# Reshaping a minibinder against an MmcQ/YjbR family protein

The target is an MmcQ/YjbR family DNA-binding protein.

Target sequence: MARPLRRGQRDAQGRHGSGLLGTSPMTYEEMRAIVLAFPGAEEGKSYGKPAFLVNGKFFTRLRREDQSLVLMDVSFDEREMLMEAEPGTFHITPHYKDYPSVLARMATLHPGSFRNFLERRFRKIAKKAALKAWEAGQD

Starting binder: EEEEEEEAPEGGEEQEEQKKEEEAIESGDGGSAAGKIRIIRKAIRLLKVFIRLLKMIKDPEERAKYTKAFLRLMKRLLKLLMSN

A model of the two together, with the target as the first chain:
């Protein structure tokens, strides 16, 4: 990330925010940068498909089929709320119905929301040293 | 559609317990005392989720979407509670 924002701009690509609904669709590179900013996050594979891992455990991945990100550690109740509130972004397939997870379309998921979901997963699966390093960088 | 096992749950008993509760609520056993308790418990869980999500969401239009979603979900639970 380059320099501080200038007057009249946010820290996105020199653009004004798109009002109250957020910004432009998140690109693959923006998504990747968000994921890899977590200490110990790395690219790998899960069942032969590209995935991101933390501490050897599944962190997230982009589904090729529908360009949706797999968000773990989302309770059934939270998933129901997300899908009720933003059905254009959050959804599931039959495979995921019995797992505490939700799918989020990358084209409409806000980067800040993505970061929040990843933080929750990270706190659950990261080793203590990585979590401490991450928390130190937050301040 | 072969997202397979990398998404397999680690929740165990808590996840299975909640799944059973959701099935019981959908089966319409809301007339019994146990059924009413399940519906009330779910309402409390959704309220907790709603509060947590609003702490994360700053945008007023987004907050309004979640408020409307919460009210719709509560209305559905209330209908189950009242119909039985």
């Amino acid at each position: 990330m380059a320099r501080p924002l200038r007057r009249g701009q946010r820290d996105a690509q020199g653009r004004h925010g798109s009002g109250l609904l957020g910004t432009s669709p998140m690109t693959y590179e923006e998504m990747r940068a968000i994921v890899l900013a977590f200490p110990g996050a790395e690219e790998g594979k899960s069942y032969g498909k590209p995935a991101f891992l933390v501490n050897g455990k599944f962190f997230t991945r982009l589904r090729r089929e529908d360009q949706s990100l797999v968000l773990m550690d989302v309770s059934f109740d939270e998933r129901e709320m997300l899908m009720e509130a933003e059905p254009g972004t959050f959804h599931i397939t039959p495979h995921y119905k019995d797992y505490p997870s939700v799918l989020a379309r990358m084209a409409t998921l806000h980067p800040g929301s993505f970061r929040n979901f990843l933080e929750r997963r990270f706190r659950k699966i990261a080793k203590k040293a990585a979590l401490k390093a991450w928390e130190a960088g937050q301040d | 559609e072969e997202e397979e096992e990398e998404e397999a749950p680690e929740g165990g008993e808590e996840q299975e317990e909640q799944k059973k509760e959701e099935e019981a609520i959908e089966s319409g056993d809301g007339g019994s005392a146990a059924g009413k308790i399940r519906i009330i418990r779910k309402a409390i869980r959704l309220l907790k989720v709603f509060i947590r999500l609003l702490k994360m969401i700053k945008d007023p239009e987004e907050r309004a979407k979640y408020t409307k979603a919460f009210l719709r979900l509560m209305k559905r639970l209330l209908k189950l509670l009242m119909s039985n």

Every structure and every effect on binding described here comes from computation, not experiment.

## The N-terminal loop and helix 3

Trial 1 examines E1P and E3A. Predicted binding is unaffected. These glutamates at the tip of the binder's N-terminal loop only graze the target, E1 at R63 and E65, and E3 at H95. Neither replacement finds a lasting partner, and the starting design remains the running best.

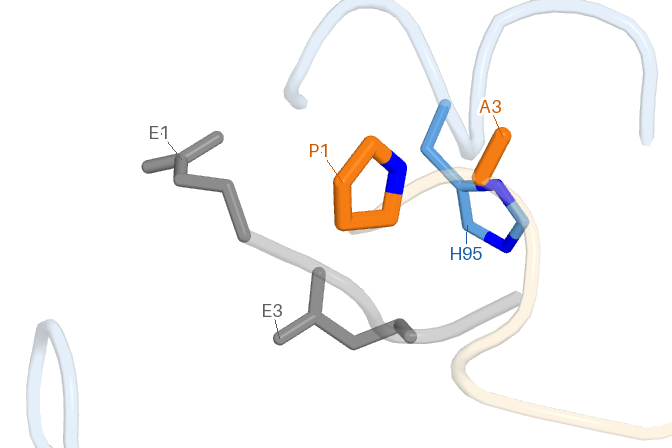
E3A and E1P near target H95, with the old binder overlaid on the new pose, old side chains in gray, new ones in orange and target residues in blue. Throughout, dashed lines are the polar contacts of just the one model drawn; the text goes by what most predictions agree on, which may be fewer bonds.

Trial 2, E4Y with Y66R — predicted call: worse. On binder helix 3, Y66 lies against target L82, A85 and E86 and hydrogen-bonds to E86. Arginine makes a salt bridge to E86 but gives up the packing. In the loop, E4Y loses only faint contacts with target Y47 and K49. The missing aromatic cover is the likelier cost, though the pair leaves this unproven. Both mutations are dropped.

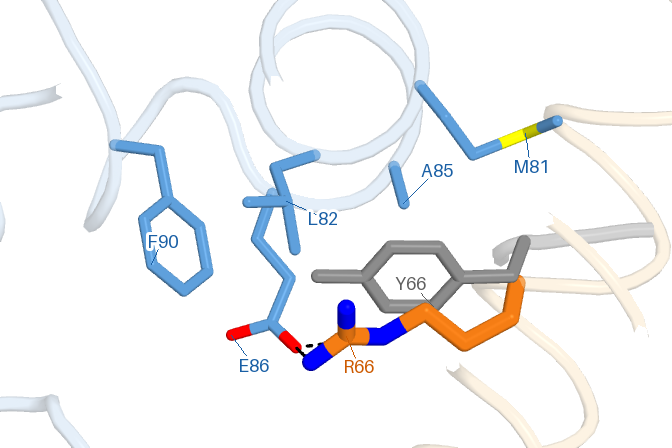
Y66R beside target M81, L82, A85, E86 and F90.

Following E2K and E5W in trial 3, modelled binding is unaltered. In the binder's loop, K2 just reaches target H95, while W5 trades a light touch on target Y47 for packing against H95, Y96 and Y99. Aromatic rings suit such neighbors, but a presumably flexible loop may gain little from them. Neither is kept.

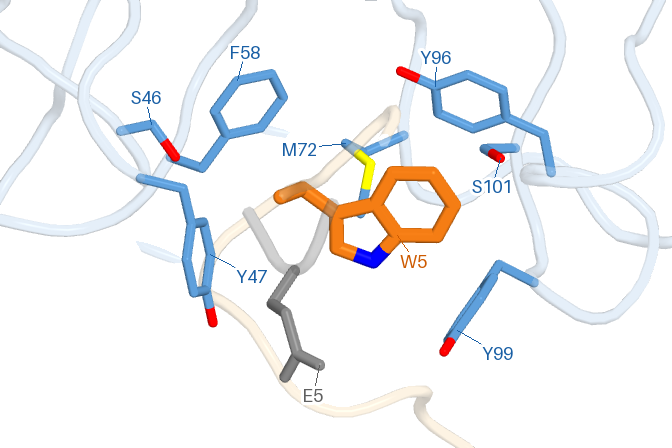
E5W among target S46, Y47, F58, Y96 and Y99.

## Helix 2 and the binder's periphery

Trial 4 tests E3R and L46Q. Computed binding is unaffected, so the running best stands. Loop residue 3 skims target H95 as before. On binder helix 2, L46 rests against target D77 and M81. Glutamine preserves that packing and adds hydrogen bonds to E80 and the D77 backbone, suggesting that this half-polar spot accepts either kind of side chain.

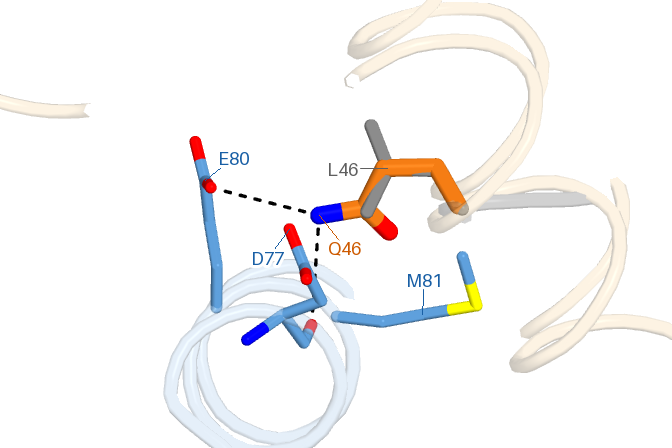
L46Q with target D77, E80 and M81.

Trial 5, D59H with P60S — predicted call: no difference. Both positions sit where the binder turns into helix 3, and neither originally holds the target. H59 now leans on target H110, while S60 stays free. Binder M56 also gains contacts with target N116, F117 and R120, but these additions do not earn the pair a place.

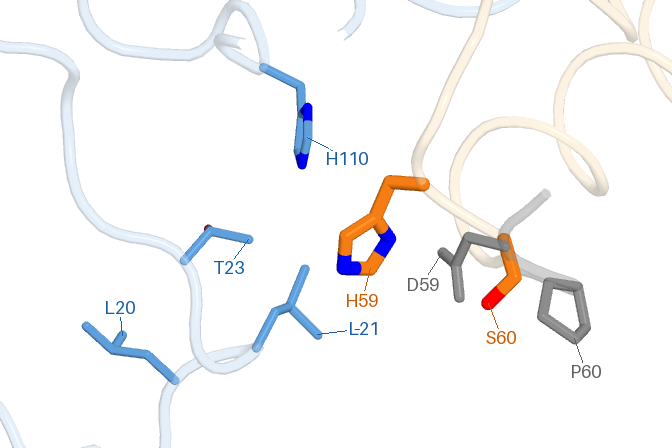
D59H and P60S near target L20, L21, T23 and H110.

With E2Q and E4A in trial 6, expected binding is unaltered. In the binder's loop, Q2 brushes target K49 and E65, and A4 swaps glancing contacts with target Y47 and K49 for one with H95. Neither is adopted. That E4 can go unmissed adds weight to Y66R as the problem in trial 2.

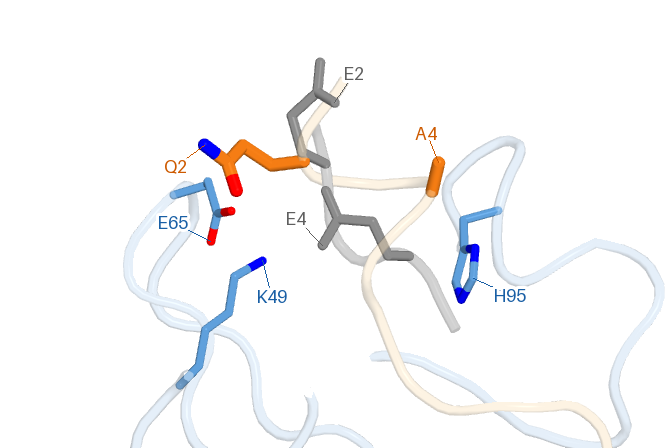
E4A and E2Q near target K49, E65 and H95, with the old binder overlaid on the new pose.

Trial 7 looks at E3K and R76M. Predicted binding is unaffected, and both are set aside. Loop residue 3 moves its slight contact from target H95 to K49. On binder helix 3, methionine removes R76's salt bridge to target E84 and offers nothing instead. The bridge appears dispensable, perhaps because binder R72 also pairs with E84.

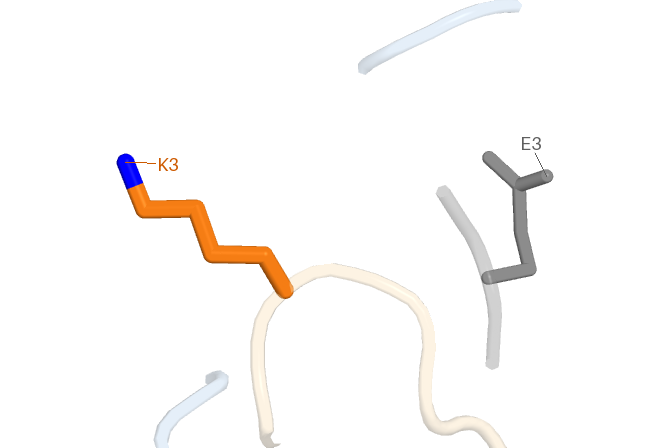
E3K, with the old binder overlaid on the new pose and no target residue close enough to draw.

## The helices facing target M81, and the loop alongside

Trial 8, K42P with L53Q — predicted call: far worse. Both lie in binder helix 2. Proline removes K42's salt bridge to target E80 and, lacking a backbone NH, may distort the helix. L53 nestles against target E78, M81 and L82, whereas glutamine only hydrogen-bonds to E78, leaving a hydrophobic patch less well covered. Either change could explain the drop, and both are discarded.

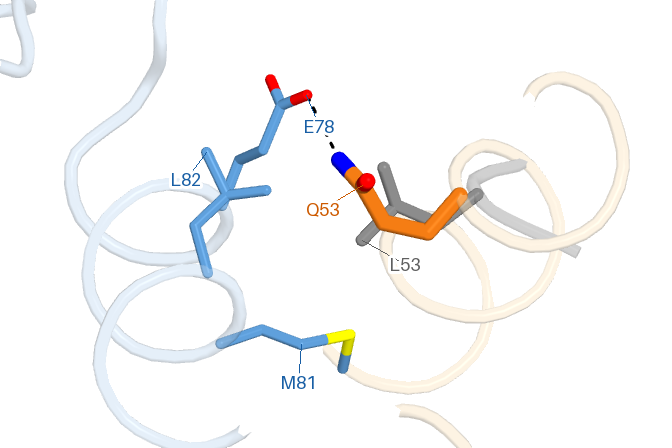
L53Q facing target E78, M81 and L82.

After E3I and E5Q in trial 9, modelled binding is unaltered. In the binder's loop, I3 loses the fleeting contact with target H95, while Q5 settles more firmly against target Y47. Position 3 has now taken small, basic and branched hydrophobic residues with no evident preference. The running best stays.

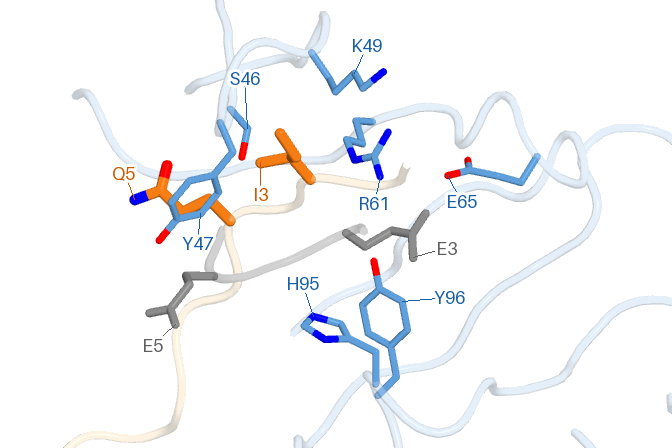
E3I and E5Q near target Y47, K49, R61, H95 and Y96.

Trial 10 examines E7N and A69L. Predicted binding is diminished, so neither is retained. Neutral asparagine loses the salt bridge from the binder's loop to target R61. On helix 3, A69 fits against target E84 and A85, and leucine also reaches M81. The binder shifts, and its K42 parts from target E80. The larger side chain may be wedging the helix aside, though the lost loop anchor could matter as much.

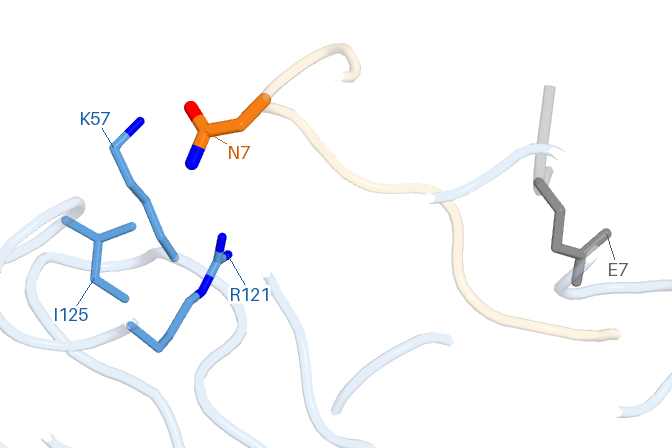
E7N with target K57, R121 and I125, the old binder overlaid on the new pose.

Trial 11, E5M with Q15W — predicted call: no difference. The loop methionine lies against target S46 and F58, where glutamate only grazed Y47. On binder helix 1, tryptophan keeps Q15's contact with target P100 and adds F76. Extra hydrophobic contact again brings no clear return, and the pair is left behind.

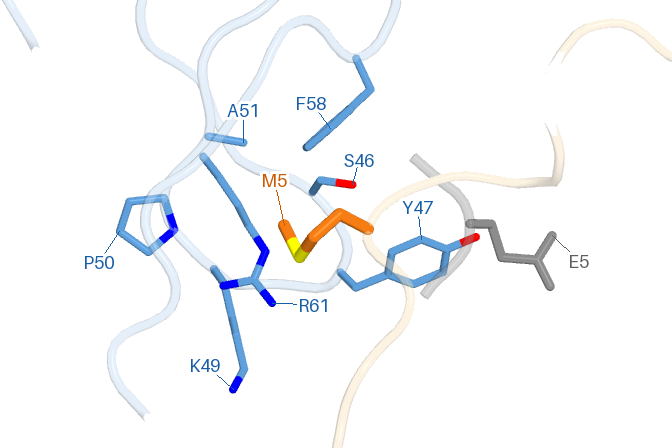
E5M near target S46, Y47, K49 and F58, with the old binder overlaid on the new pose.

Following E1D and A69P in trial 12, computed binding is unaltered. At the loop's tip, D1 sits near the similarly charged target E65. On binder helix 3, P69 touches target E84 and A85 just as alanine does. Proline usually strains a helix, so its tolerance here may reflect its compact size. Neither mutation goes forward.

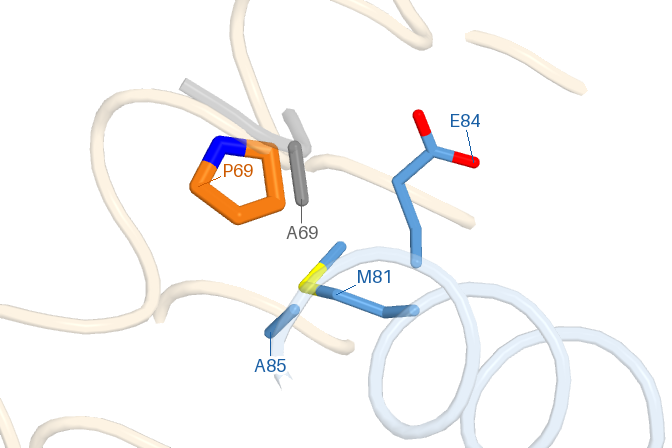
A69P beside target M81, E84 and A85.

Trial 13 tests A69E and F70A, both on binder helix 3. Predicted binding is greatly diminished, and the pair is rejected. The model cannot place the binder reliably, so only the old contacts offer clues. Glutamate at 69 would bring a negative charge up against target E84, while alanine at 70 removes a ring that covers target M81 and may support the binder's own core. Their shares cannot be separated.

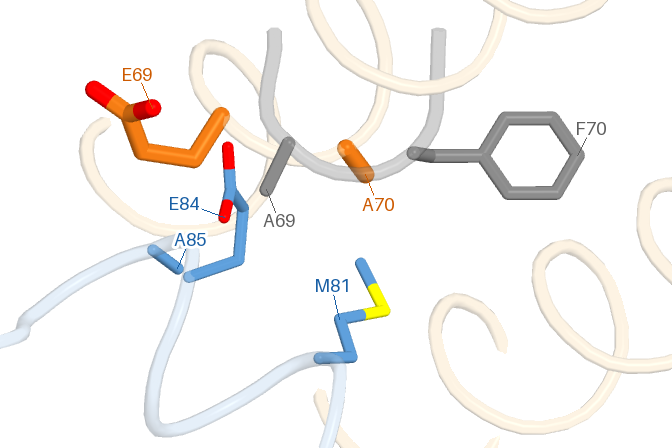
A69E and F70A with target M81, E84 and A85.

## Helix 1 and the surface around target D77

Trial 14, Q18A with P60Y — predicted call: no difference. On binder helix 1, Q18 contacts target F76 and hydrogen-bonds to D77, and alanine does neither. Position 60, at the start of helix 3, remains clear of the target. Q18's interactions thus seem expendable in the starting design, which is still the running best.

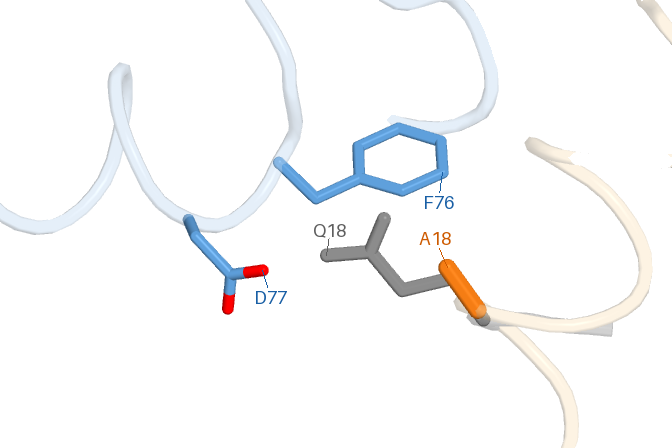
Q18A opposite target F76 and D77.

With E2P and E22N in trial 15, predicted binding is enhanced. On binder helix 1, E22 sits close to the acidic target residues D77 and E80. Asparagine removes that repulsion and hydrogen-bonds to D77, while binder Q18 gains hydrogen bonds to the backbone of target F76 and D77. Loop position 2 has no stable partner before or after, so E22N is the more plausible cause, although it is not tested alone. Both mutations enter the new running best.

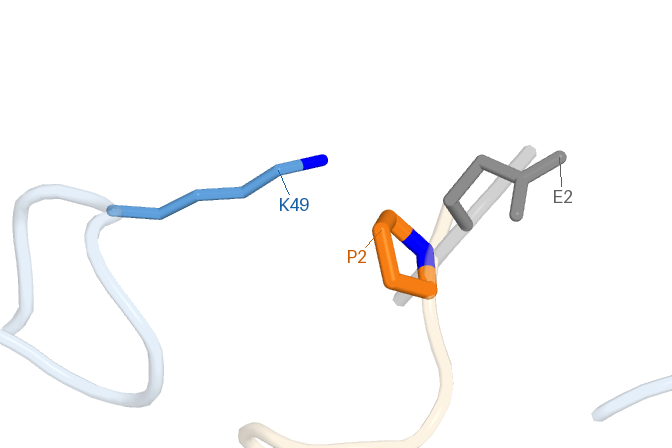
E2P near target K49.

Trial 16 examines Q15D and M56Q on that new background. Modelled binding is enhanced. On binder helix 1, Q15 touches target S75, F76 and P100 and hydrogen-bonds to the F76 backbone; aspartate keeps only P100. On helix 2, M56 lies against target N116 and F117, while glutamine merely skims N116. Binder E7 gains contact with target M72, but the mutated residues both touch less, so the contacts do not readily explain the gain. Both are carried forward in the running best.

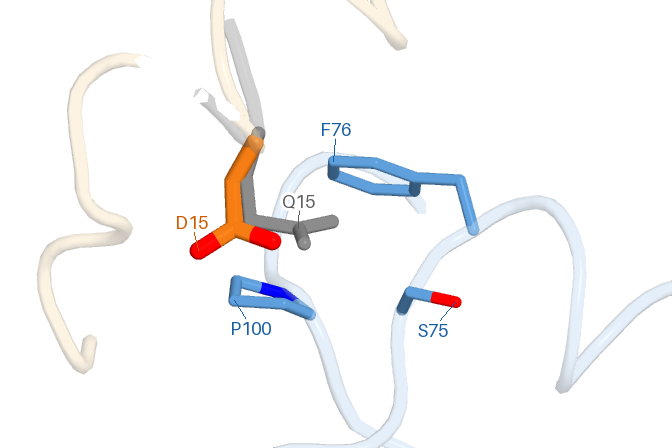
Q15D with target S75, F76 and P100.

Trial 17, Q18Y with R45K — predicted call: far worse. On binder helix 1, tyrosine contacts target F76 and hydrogen-bonds to E80, but forfeits Q18's hydrogen bonds to D77 and the nearby backbone. On helix 2, K45 still touches target D77 but lacks R45's salt bridge. Since alanine at 18 is tolerated on the earlier background, tyrosine's bulk or the combined loosening of the grip on D77 may be responsible. Neither is kept.

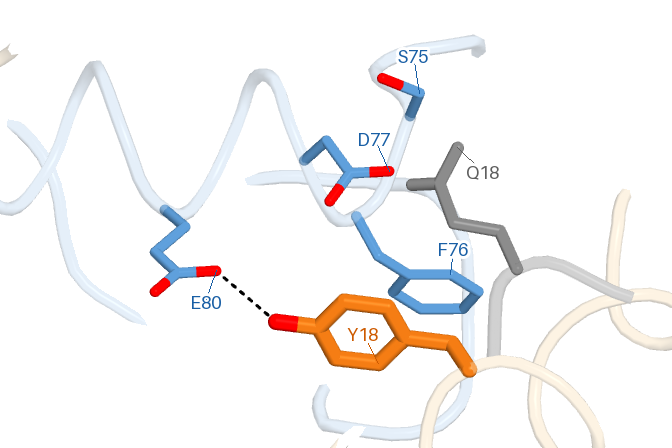
Q18Y among target S75, F76, D77 and E80.

## Around target M81 and E84

Following F50V and R72F in trial 18, expected binding is unaltered. On binder helix 2, valine contacts target M81, which F50 only grazes in the running best. On helix 3, phenylalanine still rests on target E84 but loses R72's salt bridge and backbone hydrogen bond. Binder R76 switches from target E84 to E80, which may compensate. The running best is unchanged.

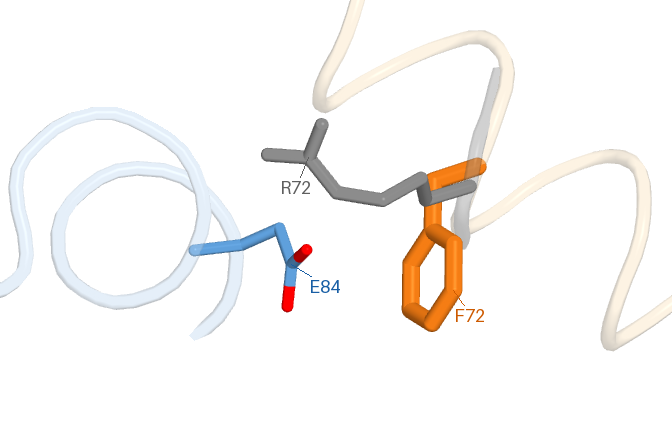
R72F beside target E84.

## What this target wants from a binder

The best design overall comes from trial 16 and carries E2P, Q15D, E22N and M56Q. It is predicted to bind far better than the starting design, with a confidently modelled interface.

Final binder: EPEEEEEAPEGGEEDEEQKKENEAIESGDGGSAAGKIRIIRKAIRLLKVFIRLLKQIKDPEERAKYTKAFLRLMKRLLKLLMSN

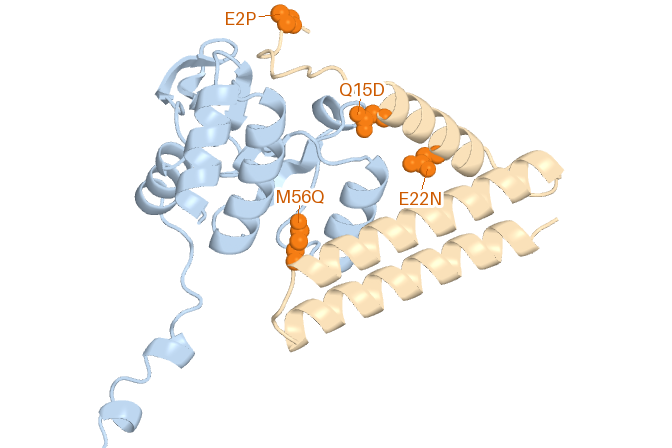
The final complex, with the target in pale blue, the binder in pale orange and side chains that differ from the start as orange spheres.

The predictions favor hydrophobic cover over target M81, L82 and A85, with binder L46, V49, L53, Y66, F70 and L73 gathered around M81. Keep L53 hydrophobic, Y66 and F70 aromatic, and position 69 compact and uncharged. Positions 46 and 50 are more forgiving, accepting glutamine and valine. Because most mutations come in pairs, these individual preferences remain inferences.

Around that patch, acidic target residues call for hydrogen-bond donors and positive charges. Target D77 is met by binder Q18, N22 and R45, target E80 by binder K42, and target E78 by binder R52. The models favor a neutral amide over an acid at 22, and caution against combining a bulky ring at 18 with loss of R45. The arginines at 72 and 76, facing target E84, each appear replaceable.

In the loop, acidic E6 and E7 pair with target R61 and look worth preserving, while positions 1 to 5 show little preference. The predictions give no reason to add large hydrophobic residues at 5 or 15 simply for more contact. They favor avoiding proline at 42, polar replacements at 53 and 66, and negative charges aimed at the target's acidic helix.